Mutations at the interface between an antibody Fv and a RelE/ParE family toxin

The target is a type II toxin-antitoxin system RelE/ParE family toxin from Oxalobacteraceae.

Target sequence: MARQIIWSDSATEDIEAIADRIAQDSQSNASRVVKKILAVADDLDRFPHLGAVVPEANDANLRQRIVFHYRLIYRIELDTINILAVIHARRRLRNR

Starting Fv, with heavy (HC) and light (LC) chains each numbered sequentially: VH: QVELVQSGAEVKKPGESLKISCKGSGFIFTLRHIGWVRQAPGKGLEWMGIIYPKDSNKRYSPSFQGQVTISADKSISTAYLQWSSLKASDTAMYYCARLKIRNGNFFIQYWGQGTLVTVSS VL: DIALTQPASVSGSPGQSITISCTGTSSDVEYIDRISWYQQHPGKAPKLMIYEASKRASGVSNRFSGSKSGNTASLTISGLQAEDEADYYCSSFDDSSYAIVFGGGTKLTVL

All structures and outcomes here are computed, and none is confirmed by experiment.

(1) The first variant modeled carries HC K100S and I101N, and it appears to enhance binding greatly. HC 100 trades a salt bridge with target E13 for a hydrogen bond to D9, while HC N101 forms backbone hydrogen bonds with D9, which isoleucine only grazed. HC Y52 gains packing on target I6, and HC K54 leaves target W7. Hydrogen bonding around D9 may outweigh the losses. This becomes the parent sequence.

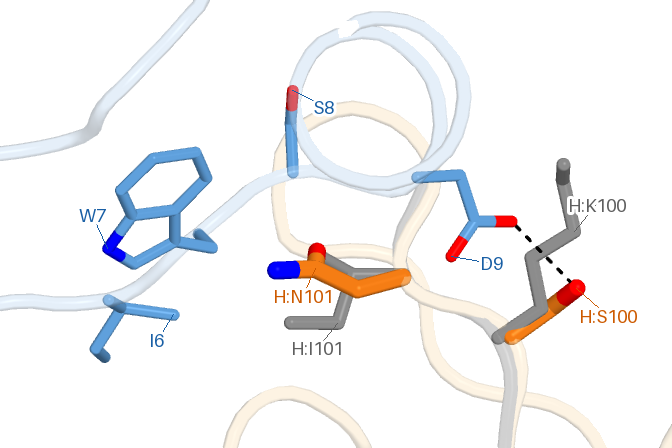
HC I101N and K100S near target I6 to D9, with the old binder laid onto the new pose (old side chains gray, new orange, target blue). Only one of the repeated predictions is pictured each time, with dashes for its possible hydrogen bonds; the discussion ignores those that don't recur across predictions.

(2) With HC Y52I, K54H and N101H, affinity will probably fall far below that of the parent sequence, which is kept. The variant cannot be placed reliably on the target. The original residues engage target I5, I6, W7, D9 and D42, so several anchors may fail together.

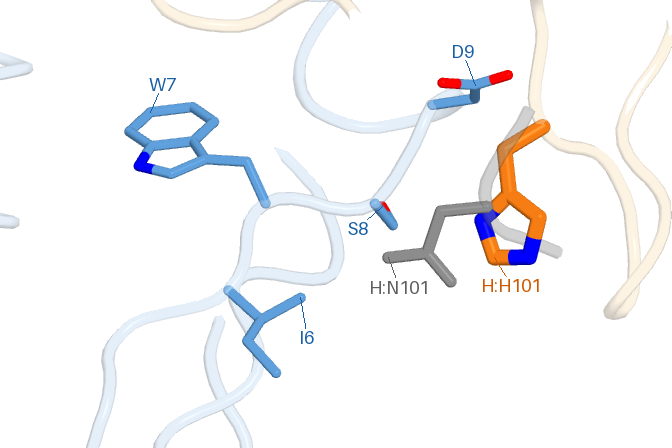
HC N101H beside target I6, W7, S8 and D9.

(3) If the binder receives HC Y52I and S100G, it is predicted to bind far less strongly, and the pair is dropped. No dependable complex emerges. Isoleucine lacks the hydroxyl with which tyrosine can bond to the target W7 backbone, and glycine lacks the one serine offers target D9.

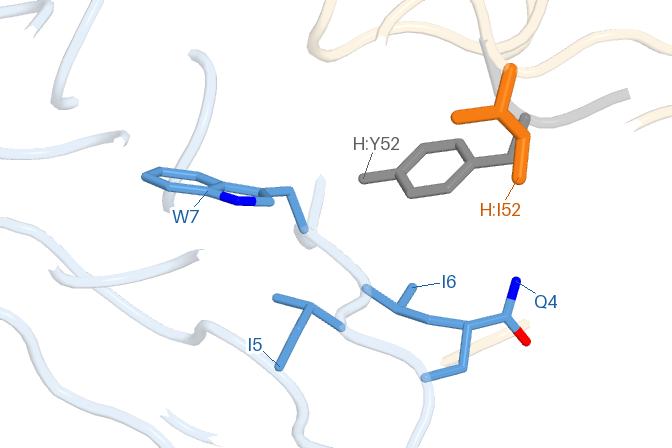
HC Y52I beside target Q4 to W7.

(4) In the HC K54R and S100Y variant, predicted binding is about as strong as in the parent sequence, which stands. Arginine preserves the packing on target I5 and the salt bridge with D42. Tyrosine replaces the hydrogen bond to target D9 with packing, suggesting that this bond is dispensable.

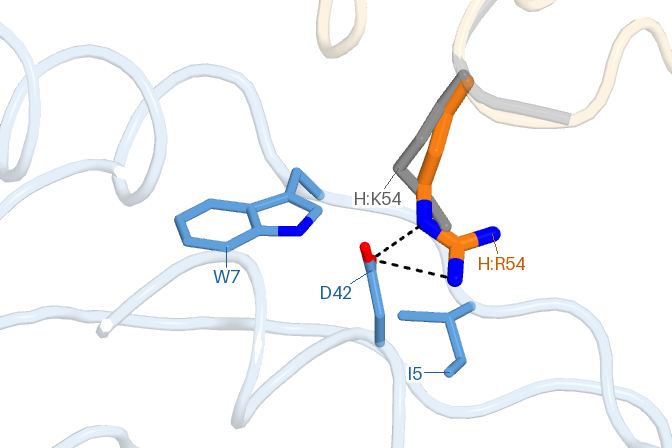
HC K54R with target I5, W7 and D42.

(5) Introducing HC S100G and LC S97A is expected to raise binding, and both enter the parent sequence. Glycine only brushes target D9, HC N101 loses its backbone-to-backbone bond there, and LC 97 makes no lasting contact in either form. The contacts do not explain the gain, but glycine's acceptance points to HC Y52I as the likelier liability in variant 3.

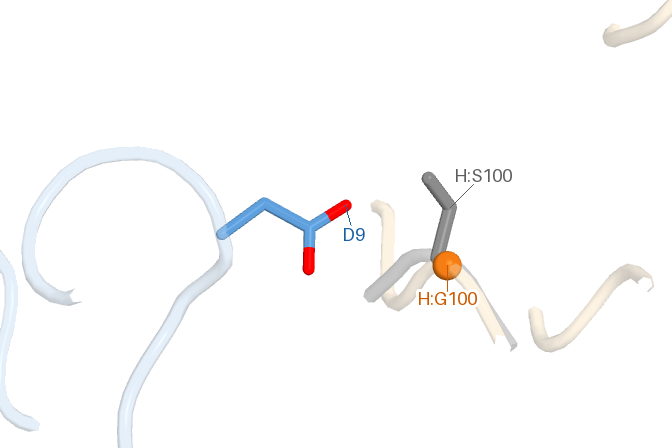
HC S100G beside target D9.

(6) If we introduce HC Y52F and N101P, we see much looser modeled binding, and neither is kept. Phenylalanine loses the packing on target I6 and the bond to the W7 backbone. Proline, which has no amide hydrogen, rests against target D9 without hydrogen bonding, and HC R32 loses its salt bridge to D9. Either mutation could be responsible.

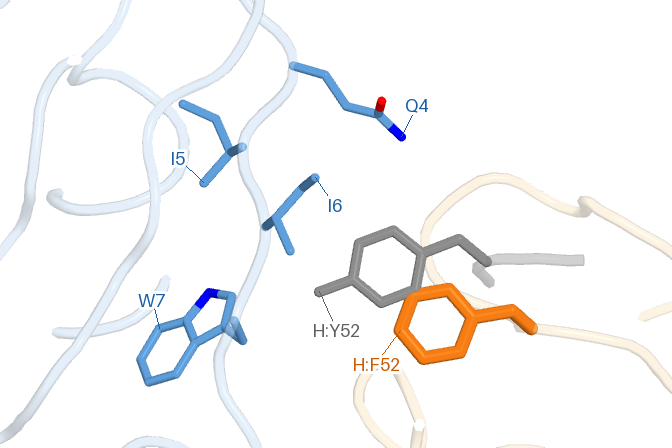
HC Y52F beside target Q4 to W7.

(7) Modeled next are HC H33F and the reversion LC A97S, which appear to leave binding essentially unaffected. Phenylalanine packs against target I6, which histidine hardly reaches, while LC 97 still has no stable partner. The added hydrophobic contact brings no evident net benefit, and the parent sequence stands.

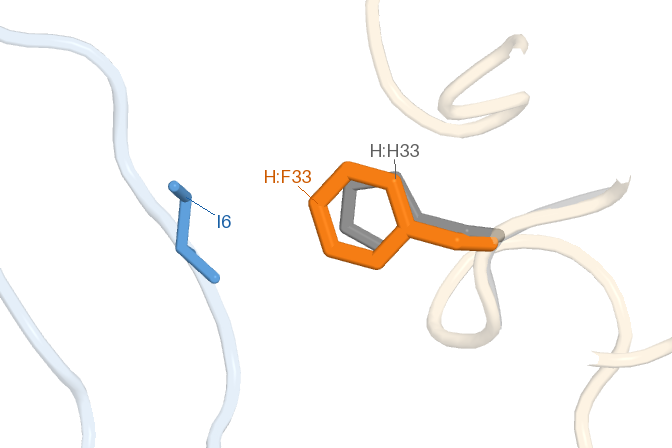
HC H33F beside target I6.

(8) Given HC I28Y and K54I, affinity will probably decrease sharply, so both are discarded. Tyrosine keeps the backbone bond to target E16 and adds packing on I15 and V34. Isoleucine at HC 54, however, gives up target I5 and the D42 salt bridge, a loss that plausibly outweighs the new packing.

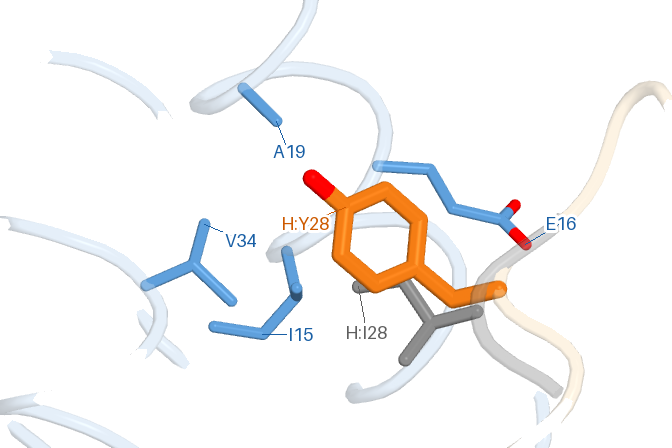
HC I28Y with target I15, E16, A19 and V34.

(9) If the binder carries HC L31Y and R32F, it is expected to bind far less strongly, and the parent sequence is retained. Its placement becomes uncertain. Tyrosine may crowd the space leucine fills among target W7, T12 and L38, and phenylalanine cannot replace arginine's salt bridges with target D9 and E16.

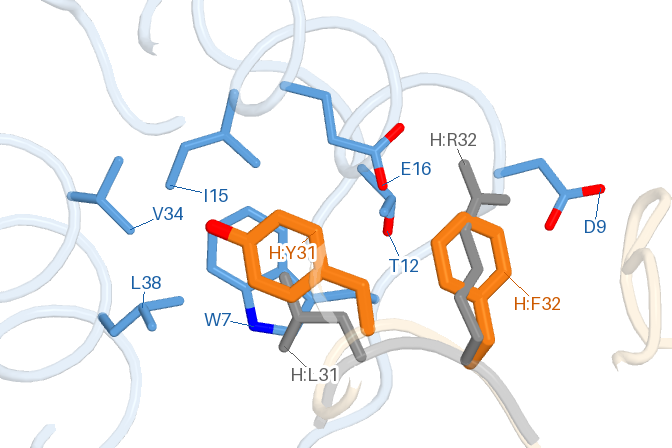
HC L31Y and R32F laid onto the earlier pose, near target W7, D9, T12, E16 and L38.

(10) In the HC R32V and K54A variant, computed binding is far weaker than in the parent sequence, which is kept. No credible binding mode is found. Short, neutral side chains replace the cations paired with target D9, E16 and D42, probably removing needed charge complementarity.

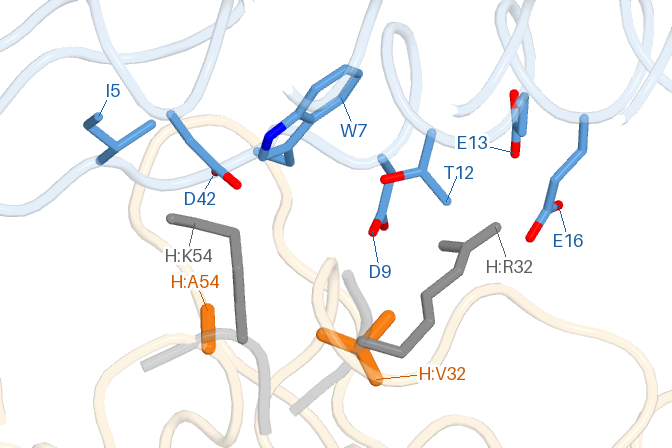
HC R32V and K54A with target I5, D9, T12, E16 and D42.

(11) Introducing HC L31I and N101G is predicted to lower binding greatly, and neither is adopted. Isoleucine still meets target W7, T12 and L38, and glycine adds backbone bonding to target D9, so the contacts leave the drop unexplained. Altered side-chain shape or a more flexible loop might contribute.

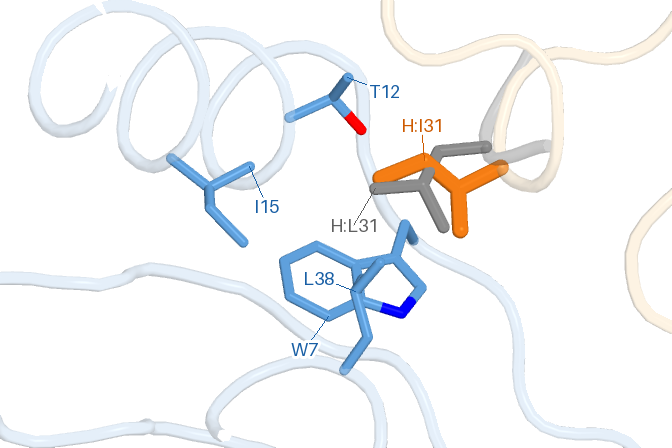
HC L31I among target W7, T12, I15 and L38.

(12) If we introduce HC F27M, I28V and R32K, we expect looser binding, and the parent sequence stands. Methionine gains packing on target A19 and V34, but valine loses the backbone bond to target E16. Lysine bridges to target D9 but no longer to E16, suggesting that a poorer hold on this glutamate is costly.

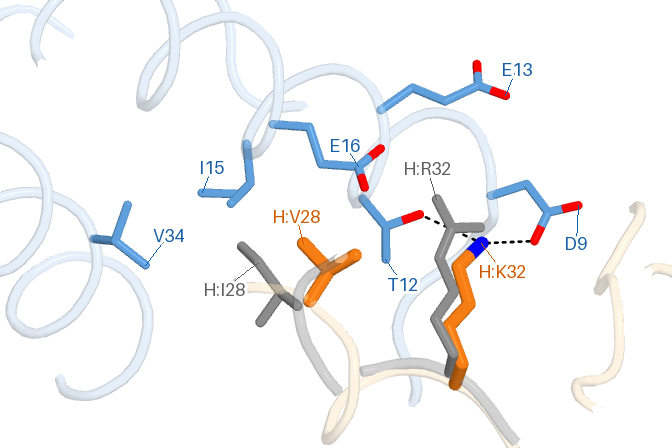
HC R32K and I28V with target D9, T12, E16 and V34.

(13) The model here carries HC H33W and Q109E, which appear to leave binding about the same, and neither is carried forward. Tryptophan improves on histidine's marginal contact with target I6, while the previously unengaged HC 109 puts negative charge near target D9. These effects may cancel, or each may be small.

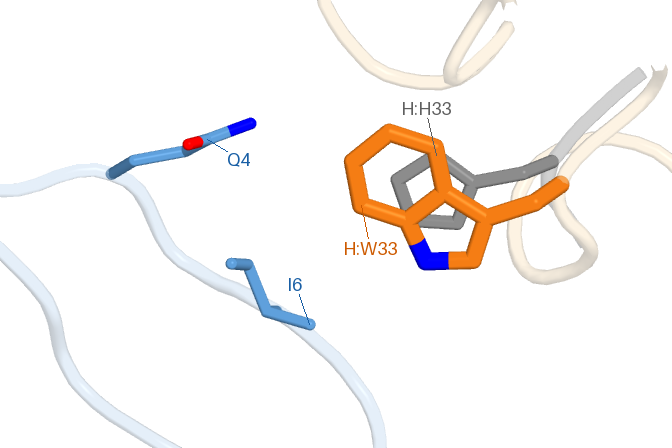
HC H33W beside target Q4 and I6.

(14) With HC R32H and K54Y, affinity will probably decrease, and the pair is set aside. Histidine hydrogen bonds to target E16 and tyrosine to target D42, while packing on T12 and I5 persists. These bonds seem to be incomplete substitutes for the former salt bridges.

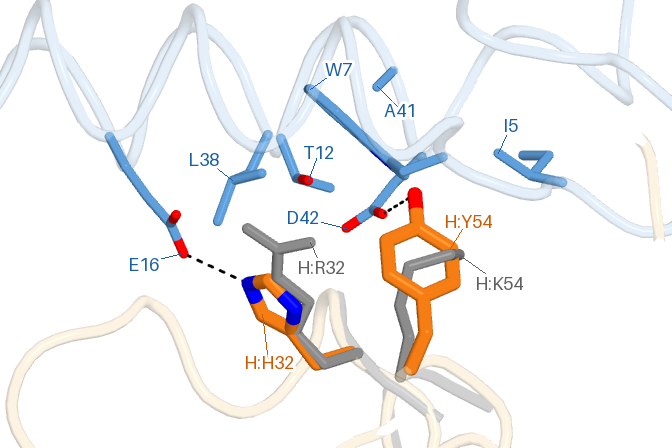
HC K54Y and R32H with target I5, W7, T12, E16 and D42.

(15) If the binder takes HC L31T, Y52F and N101Y, it is predicted to bind far less strongly, and the parent sequence remains. Threonine keeps target W7 but loses T12 and L38, and phenylalanine again forfeits I6 and the W7 backbone bond. HC D55 and N57 release target Q4. New packing by HC Y101 on target I6, S8 and N82 apparently cannot compensate.

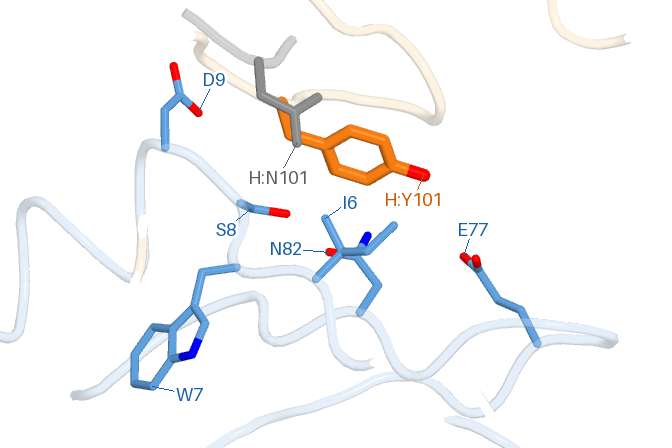
HC N101Y with target I6, S8, D9 and N82.

(16) In the HC H33F, L99R and G100S variant, predicted binding is stronger than in the parent sequence, which it replaces. Phenylalanine packs against target I6, whereas HC 99 still lacks a steady partner and HC 100 still only skims target D9. Nearby, HC N101 gains bonds to the backbone of target W7 and D9, and HC R102 gains packing on D9. The loop may be better seated, though no mutation can be credited alone.

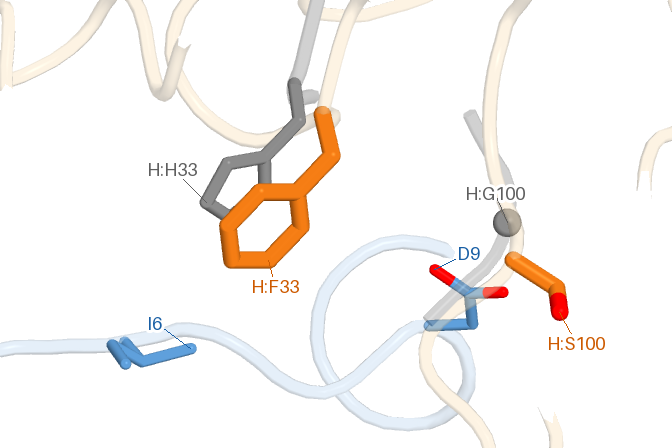
HC H33F and G100S with target I6 and D9.

(17) Introducing HC L31V, Y52H and K54Y is expected to lower binding, so none is kept. The Fv sits differently: HC 31 shifts from target W7 and T12 toward I15 and V34, and HC 52 leaves target I6 and W7 for T12. HC 54 exchanges its salt bridge with target D42 for a hydrogen bond. Weaker anchoring on the target's strand may underlie the shift.

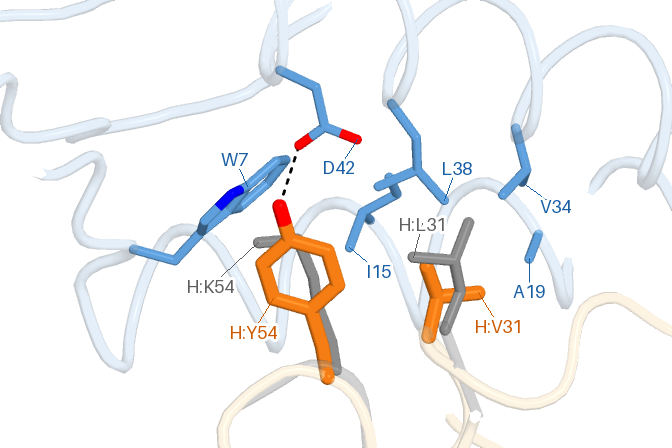
HC L31V and K54Y near target W7, I15, V34, L38 and D42, with the old binder laid onto the new pose.

(18) If we introduce HC F27Y, N57D and N101I, we see far looser predicted binding, and the parent sequence stands. In an altered orientation, HC 57 leaves target Q4 for a salt bridge with R21, and HC 27 stays peripheral. HC 101 abandons its hydrogen bonds with target W7 and D9 to lie against A19 and D20, probably a poor exchange.

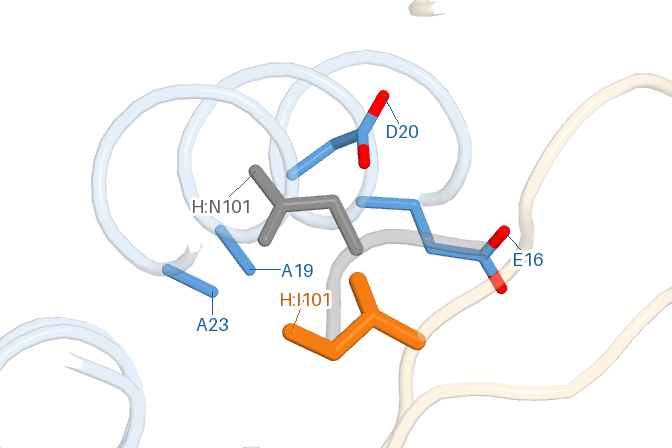
HC N101I near target E16, A19, D20 and A23, with the old binder laid onto the new pose.

Variant 16 is the best overall, with a confidently modeled interface and far better predicted binding than the starting Fv. It carries HC H33F, L99R, K100S and I101N, together with LC S97A.

Final sequence: VH: QVELVQSGAEVKKPGESLKISCKGSGFIFTLRFIGWVRQAPGKGLEWMGIIYPKDSNKRYSPSFQGQVTISADKSISTAYLQWSSLKASDTAMYYCARRSNRNGNFFIQYWGQGTLVTVSS VL: DIALTQPASVSGSPGQSITISCTGTSSDVEYIDRISWYQQHPGKAPKLMIYEASKRASGVSNRFSGSKSGNTASLTISGLQAEDEADYYCSSFDDSAYAIVFGGGTKLTVL

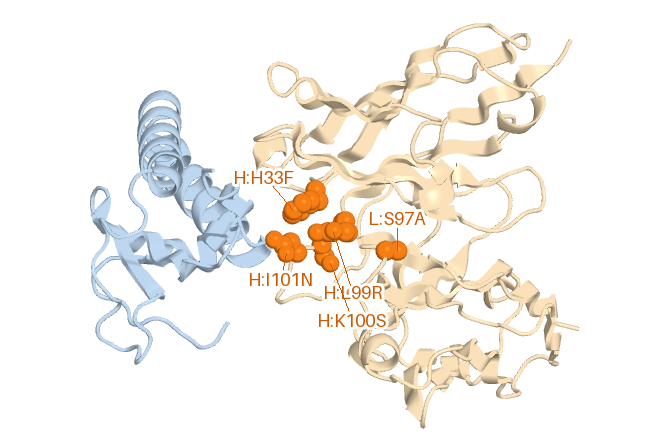
The final complex, with the target pale blue, the binder pale orange and side chains that differ from the start as orange spheres.

The predictions favor a binder that follows the target's Q4 to W7 strand and meets the neighboring acidic residues with positive charge. Arginine is preferred at HC 32 for target D9 and E16, and lysine or arginine at HC 54 for target D42, while HC R102 pairs with target D9 and E13. Along the strand, HC 52 favors tyrosine, which combines packing on target I6 with a bond to the W7 backbone, and HC D55 and N57 meet target Q4. Leucine suits HC 31, against target W7, T12 and L38, and asparagine suits HC 101, bonding to target W7 and D9. HC 33 accepts aromatic rings, and HC 100 tolerates serine, glycine or tyrosine.

Because the mutations come in combinations, these preferences are inferences. The predictions disfavor neutralizing HC 32 or 54, replacing HC L31, Y52 or N101 even conservatively, and adding packing at the expense of the polar anchors on target W7, E16 and D42.